Mutating an antibody against a helix-turn-helix protein

The target is a helix-turn-helix protein from Eubacteriales, or possibly one domain of it: MDGFGKRVLLLLGEIGYSQREFAKMIGVSEGALSRYLRDEREPKMEVIASMATALNTTTDYLLSGKKDKESFEETYRLVARGTSTMTDEEKTKLIKVLLNNGK

The starting design is an antibody Fv, numbered sequentially along each chain: VH: EVKLVESGGGLVQPGGSLKLSCAASGITVGDYGMSWVRQTPEKRLEWVAYILSVRNRKYYPDTVKGRFTISRDNAKNSLYLQMSSLRSEDTAMYYCARLFVPEGSDEGPAVWGAGTTVTVSS VL: DIQMTQSPSSLSASLGGKVTITCKASQDIFDSVAWYQHKPGKGPRLLIQYASTLQPDIPSRFTGSGSGRDYSFSISNLEPEDIAIYYCLQRKPPFTFGGGTQLEIK

The two are predicted to dock like this:
Amino acid sequence: MDGFGKRVLLLLGEIGYSQREFAKMIGVSEGALSRYLRDEREPKMEVIASMATALNTTTDYLLSGKKDKESFEETYRLVARGTSTMTDEEKTKLIKVLLNNGK
Amino acid sequence: EVKLVESGGGLVQPGGSLKLSCAASGITVGDYGMSWVRQTPEKRLEWVAYILSVRNRKYYPDTVKGRFTISRDNAKNSLYLQMSSLRSEDTAMYYCARLFVPEGSDEGPAVWGAGTTVTVSS
Amino acid sequence: DIQMTQSPSSLSASLGGKVTITCKASQDIFDSVAWYQHKPGKGPRLLIQYASTLQPDIPSRFTGSGSGRDYSFSISNLEPEDIAIYYCLQRKPPFTFGGGTQLEIK
């Protein structure tokens, strides 16, 4: 998992958490966190998810380096999945919001 | 060499609008958290906007929230500050900056531009 | 919001001397403090992060210390180029600066 520790360190610096404070937030020891950040031990997915939540990012970014970007394609998929179960009235409300910039 | 160059400052009346620009070289603004910070005539530094490296999440202090908008254009490698409903207390030198570097990292230094002056006066 | 109370607001000291500037946070900031130097006509320069971590290419005569709410920054062996305004900055959003300290050299 190339660059995992580096990406976590980058986001910690942007949010202003120390490694000690971050370890406490995600429920791991400082020693375990240090090993994860040096890429000496791979954290379990539960730990990676906790890191992503605390850093306001995604597990995809932490694991692969792909930036979590809002895109039309992601928005389109979420809307398409959601509208498959919506009533016509609910769809009409959503269309009005989209056309009126969230009104 | 990492360089940030602000532009777009000037004289504006209260209630007016300005858009500040920050052109970056030697650093990719899309890769890092970027800020706008202002220095008032009283020599106080005030952070006014922050955009994260991922998800384009934006943060503002209450003093400017709703009036200022930070944005970036990765194709132009530029950072912007859209200011509206300007007040006399917004008079300051405005800097764009990468405020912080990661703990234990060699990812290059924190960097600030030389600033652009905004004067809000009738 | 976390308030940073910086003192003193101004200092005057002799070449070769030592000065100390303090910042007190309104709550524990877990060493998440930085110190900046600002000279006219230039952007601020980061000197120290995480209370005591000296940045690359910054002379070791600049030091930082403290924990909890109480942080200190010192310059020893003062040189003419040290004339500047110095600020502390706490790094938990929303970021807040101390009021600044103008250093003069007699």

Every structure and binding outcome here comes from computational prediction, not measurement.

What happens to predicted binding in the light-chain Asp31→Leu variant? It goes down. The mutation trades a negative charge in CDR-L1 for a hydrophobic side chain, but neither this variant nor the starting design can be placed reliably on the target, so no contact explains the drop.

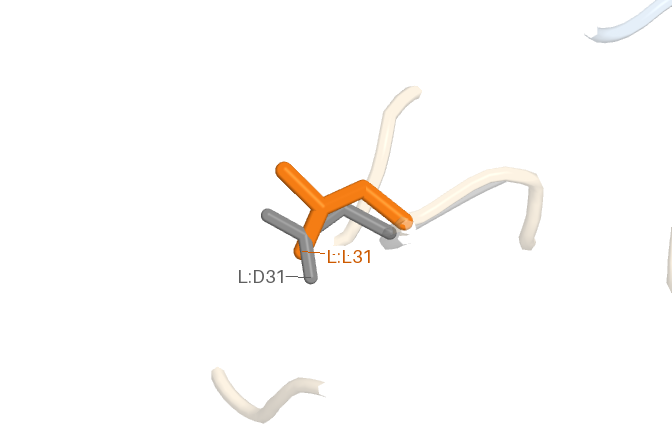
Light-chain Asp31→Leu is overlaid with the old side chain gray and the new one orange, while target residues, otherwise blue, lie too far away to appear. These views use one predicted model apiece and draw its polar contacts as dashes; some don't hold up in repeat predictions, and the text doesn't count them.

Is the antibody predicted to bind better with heavy-chain Gly33→Pro? No, worse. Proline stiffens the backbone and removes its amide hydrogen, which may not suit CDR-H1, though the binding geometry is too uncertain to tell.

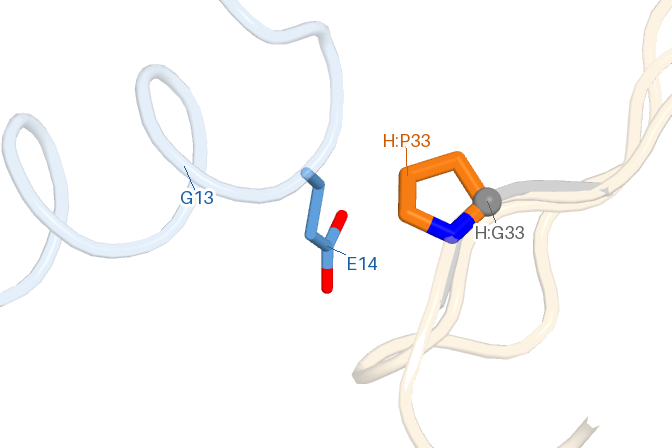
Heavy-chain Gly33→Pro is overlaid near target Gly13 and Glu14.

Say we engineer in heavy-chain Ser53→Thr and light-chain Phe30→Trp. Gain, loss, or no real change in binding? A predicted loss. Both mutations add bulk, in CDR-H2 and CDR-L1 respectively, but there is no dependable interface to inspect and neither can be blamed alone.

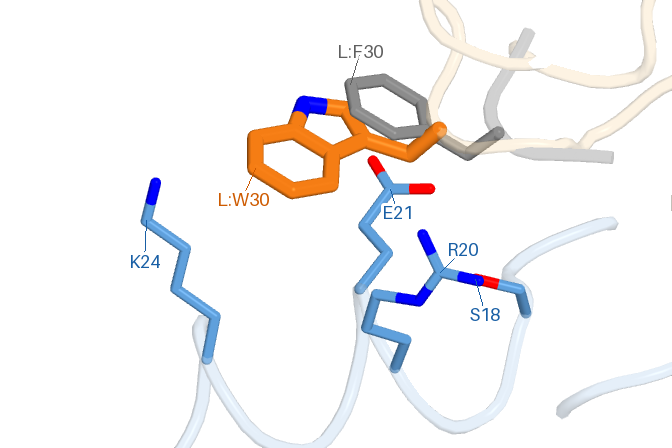
Light-chain Phe30→Trp appears with target Ser18, Arg20, Glu21 and Lys24.

What happens to binding in the heavy-chain Tyr59→Asp variant? It is predicted to fall. A broad aromatic side chain in CDR-H2 gives way to a short acid, and the antibody's placement stays unresolved, leaving the cause unknown.

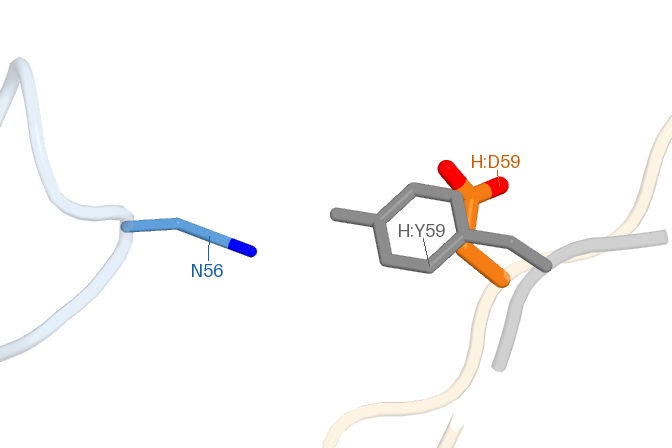
Heavy-chain Tyr59→Asp appears with target Asn56.

Does heavy-chain Glu103→Ser improve modelled binding? No, it makes it worse. CDR-H3 loses a charge and some reach, but again there are no trustworthy contacts to compare.

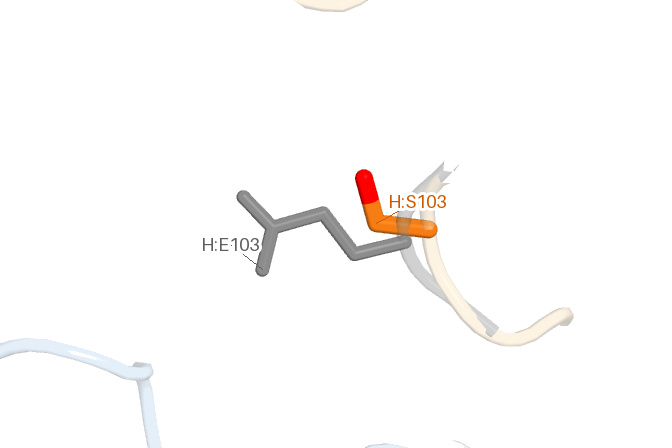
Heavy-chain Glu103→Ser is overlaid, with no target residue close enough to draw.

Suppose we make heavy-chain Gly33→Tyr. Gain, loss, or no real change? A loss in predicted binding. A large ring might crowd this CDR-H1 position, although that is a guess while the complex remains ill defined. The starting sequence is still the working design.

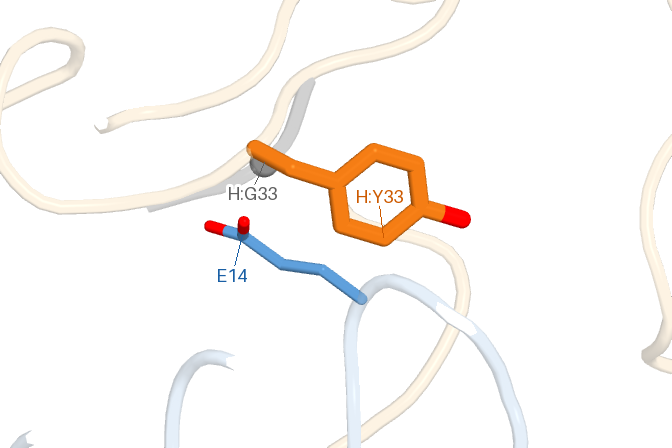
Heavy-chain Gly33→Tyr is overlaid near target Glu14.

What happens to predicted binding with light-chain Tyr50→Trp? It goes up. The antibody now takes a well-defined position, with this CDR-L2 tryptophan lying against target loop residues Gly16, Tyr17 and Ser18. Glycine leaves the loop's backbone accessible, and the wider indole ring plausibly covers it better than tyrosine can. This variant becomes the working design.

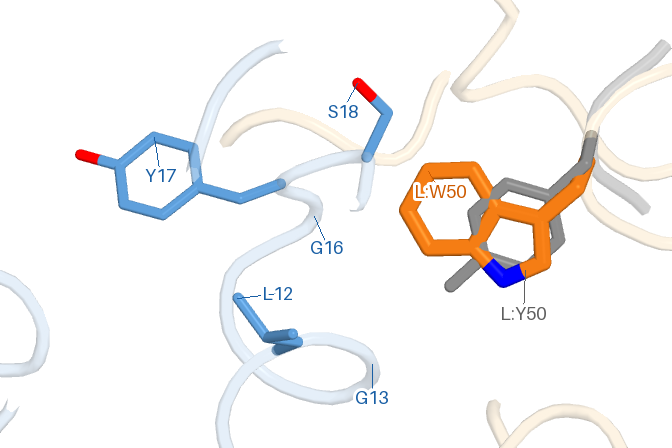
Light-chain Tyr50→Trp appears with target Leu12, Gly13, Gly16, Tyr17 and Ser18.

Is the antibody expected to bind better with heavy-chain Arg57→Gln? No, about the same. The CDR-H2 arginine rests against target Asn56, whereas glutamine hydrogen bonds to it. An added hydrogen bond need not pay off, since both partners give up bonds to water to make it. The working design keeps arginine.

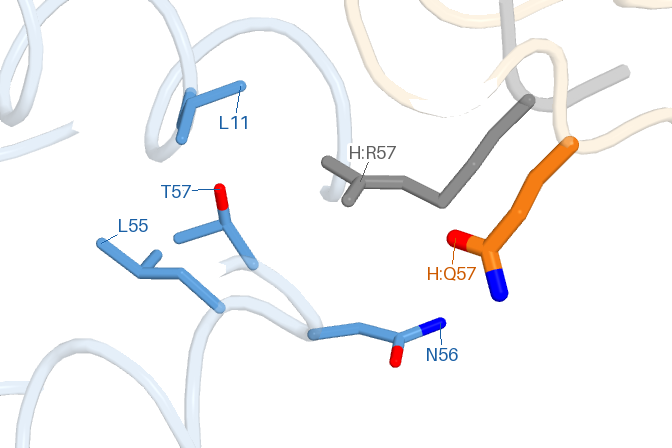
Heavy-chain Arg57→Gln appears with target Leu11, Leu55, Asn56 and Thr57.

Say we introduce heavy-chain Leu52→Arg. Gain, loss, or no real change in binding? A predicted gain. The CDR-H2 leucine only grazes target Glu14 and Ile15. Arginine lies against Glu14, forms a salt bridge with it and hydrogen bonds to the backbone of target Leu55, so its length and positive charge probably both help.

Nearby, heavy-chain Arg55 exchanges contact with target Thr57 for a hydrogen bond to Asn56, and heavy-chain Val54 loses its packing against target Lys67. The mutation is carried forward.

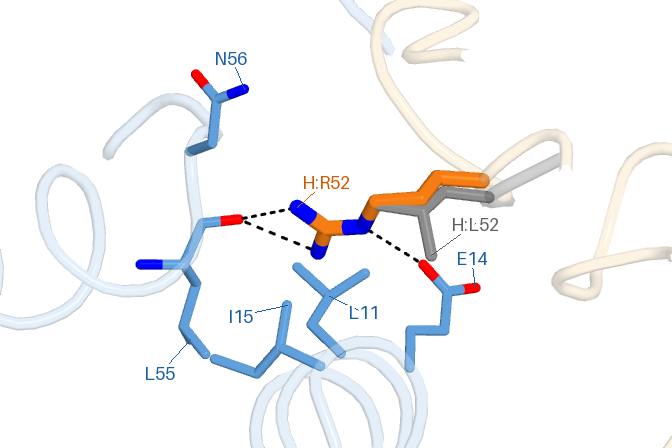
Heavy-chain Leu52→Arg appears with target Leu11, Glu14, Ile15, Leu55 and Asn56.

What happens to binding in the heavy-chain Gly33→Ala variant? It is predicted to rise. Glycine's backbone hydrogen bond to target Glu14 gives way to alanine packing against the same residue. Light-chain Lys92 also picks up contact with target Tyr17, while heavy-chain Arg55 loses its bond to target Asn56.

A methyl group may fill a small gap without proline's constraint or tyrosine's bulk, though those two were tried on a different background. Alanine joins the working design.

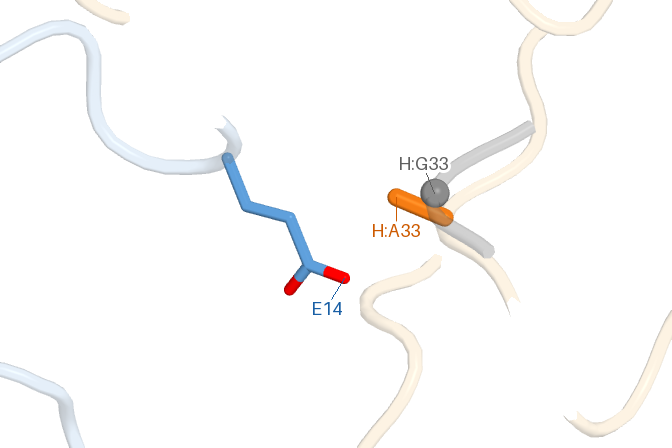
Heavy-chain Gly33→Ala appears with target Glu14.

Does pairing heavy-chain Ala33→Leu with light-chain Phe30→Tyr give better predicted binding? No, worse. Locally, little seems amiss: leucine still touches target Glu14 and bonds to it through its own backbone, tyrosine meets target Glu21 as phenylalanine does, and heavy-chain Arg55 regains its bond to target Asn56.

The losses lie elsewhere. Heavy-chain Tyr50 drops its hydrogen bond to the backbone of target Glu14, heavy-chain Arg57 leaves target Asn56, and light-chain Trp50 leaves target Gly16. Extra bulk may nudge the surfaces out of alignment, but either mutation could be responsible. Neither is kept.

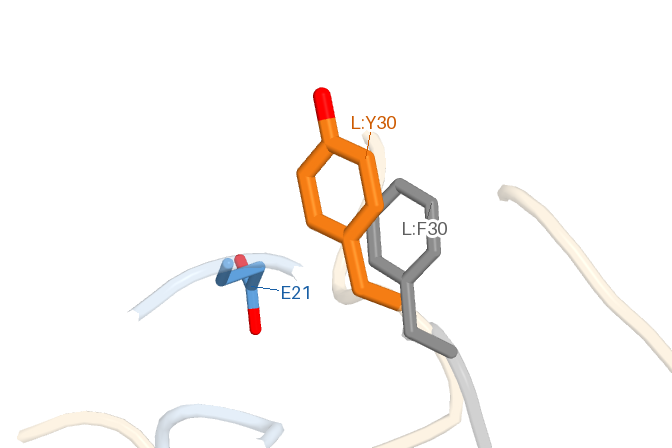
Light-chain Phe30→Tyr appears with target Glu21.

Suppose we combine heavy-chain Arg57→Leu and light-chain Phe30→His. Gain, loss, or no real change? A gain in computed binding. Leucine preserves arginine's contact with target Asn56, and heavy-chain Arg55 recovers its hydrogen bond there. Histidine sits against target Glu21 like phenylalanine but adds a hydrogen bond. A compact polar ring seems a good partner for that acid, although the credit cannot be divided between the mutations. Both enter the working design.

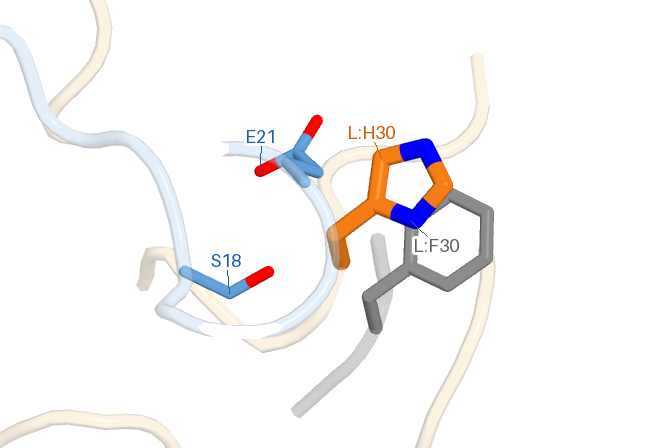
Light-chain Phe30→His appears with target Ser18 and Glu21.

What happens to predicted binding with heavy-chain Asp106→Ser? It stays put. Neither side chain makes lasting contact with the target from this CDR-H3 position, which probably explains why the charge matters little. Aspartate stays.

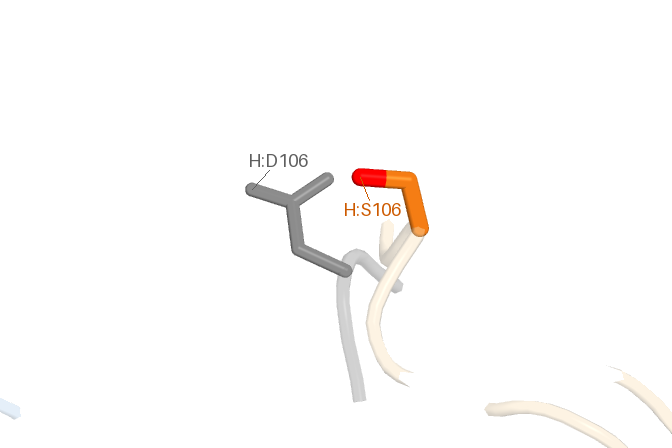
Heavy-chain Asp106→Ser is shown, with no target residue near enough to include.

Is binding predicted to improve with light-chain Arg91→Ser and Lys92→Arg? No, it gets far worse. In the working design, light-chain Arg91 hydrogen bonds to the backbone of target Gly13. Its CDR-L3 neighbor Lys92 presses against target Gly16, bonds to its backbone and forms a salt bridge with target Glu21.

The variant can no longer be placed on the target with confidence. Serine is probably too short to replace arginine, and arginine may not fit where lysine does despite sharing its charge, but the effects cannot be separated. Both mutations are dropped.

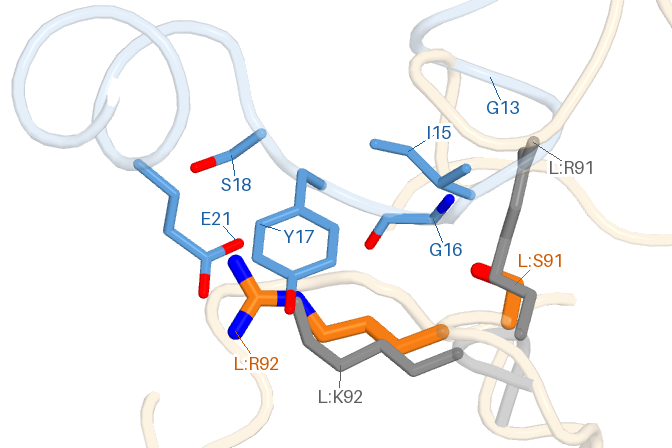
Light-chain Arg91→Ser and Lys92→Arg are overlaid on the earlier complex, with target Gly13, Ile15, Gly16, Tyr17, Ser18 and Glu21.

Say we engineer in heavy-chain Val101→Gly and Gly108→Ala. Gain, loss, or no real change in binding? A predicted gain. Neither CDR-H3 position touches the target consistently, before or after. Instead, heavy-chain Tyr32 gains contact with target Leu10 as heavy-chain Pro102 loses it, and heavy-chain Glu103 settles against target Leu9 and Gly13. Relocating a flexible glycine may reshape the loop, an indirect effect that can only be credited to the pair. Both are kept.

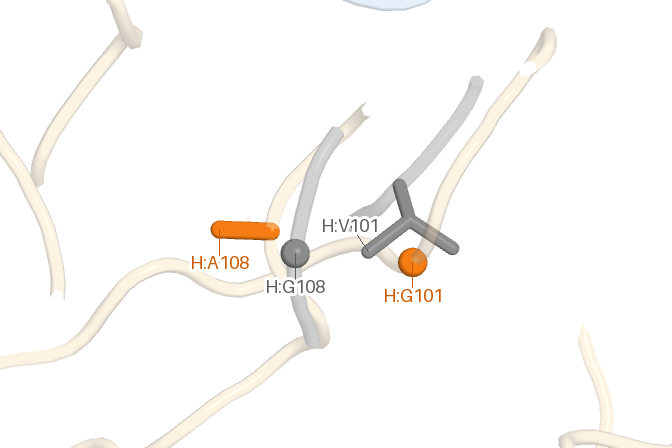
Heavy-chain Val101→Gly and Gly108→Ala are overlaid, with no target residue within drawing distance.

This last variant is the best overall, with a confidently modelled interface and far better predicted binding than the start. It carries heavy-chain Gly33→Ala, Leu52→Arg, Arg57→Leu, Val101→Gly and Gly108→Ala, plus light-chain Phe30→His and Tyr50→Trp.

Its sequence is: VH: EVKLVESGGGLVQPGGSLKLSCAASGITVGDYAMSWVRQTPEKRLEWVAYIRSVRNLKYYPDTVKGRFTISRDNAKNSLYLQMSSLRSEDTAMYYCARLFGPEGSDEAPAVWGAGTTVTVSS VL: DIQMTQSPSSLSASLGGKVTITCKASQDIHDSVAWYQHKPGKGPRLLIQWASTLQPDIPSRFTGSGSGRDYSFSISNLEPEDIAIYYCLQRKPPFTFGGGTQLEIK

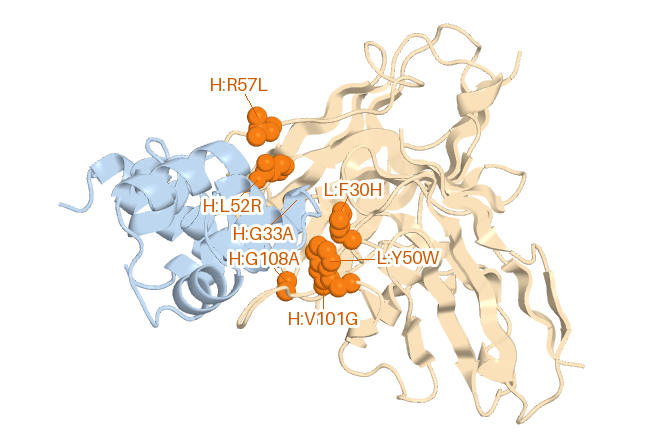
The whole final complex shows the target in pale blue, the antibody in pale orange and the mutated side chains as orange spheres.

So what does this target want? The predictions favor a heavy chain that surrounds the target's helical Glu14, with a long positive side chain at Arg52, a small one at Ala33, and hydrogen bonds from Tyr50 and Ser53. Nonpolar packing flanks this center, with heavy-chain Tyr32 on target Leu10 and heavy-chain Val54 on target Leu11 and Tyr61. Heavy-chain position 57 looks tolerant, while CDR-H3 seems best arranged so that Glu103 and Glu107 lie against the target helix.

On the light chain, the predictions favor a broad aromatic Trp50 over the target's Gly16 to Ser18 loop, long basic Arg91 and Lys92 reaching the target backbone, and polar partners for target Glu21 in Lys92 and probably His30. They argue most strongly against replacing that basic pair together. They also disfavor proline or tyrosine at heavy-chain position 33 and, less certainly because the mutations came in pairs, leucine there or larger rings at light-chain position 30.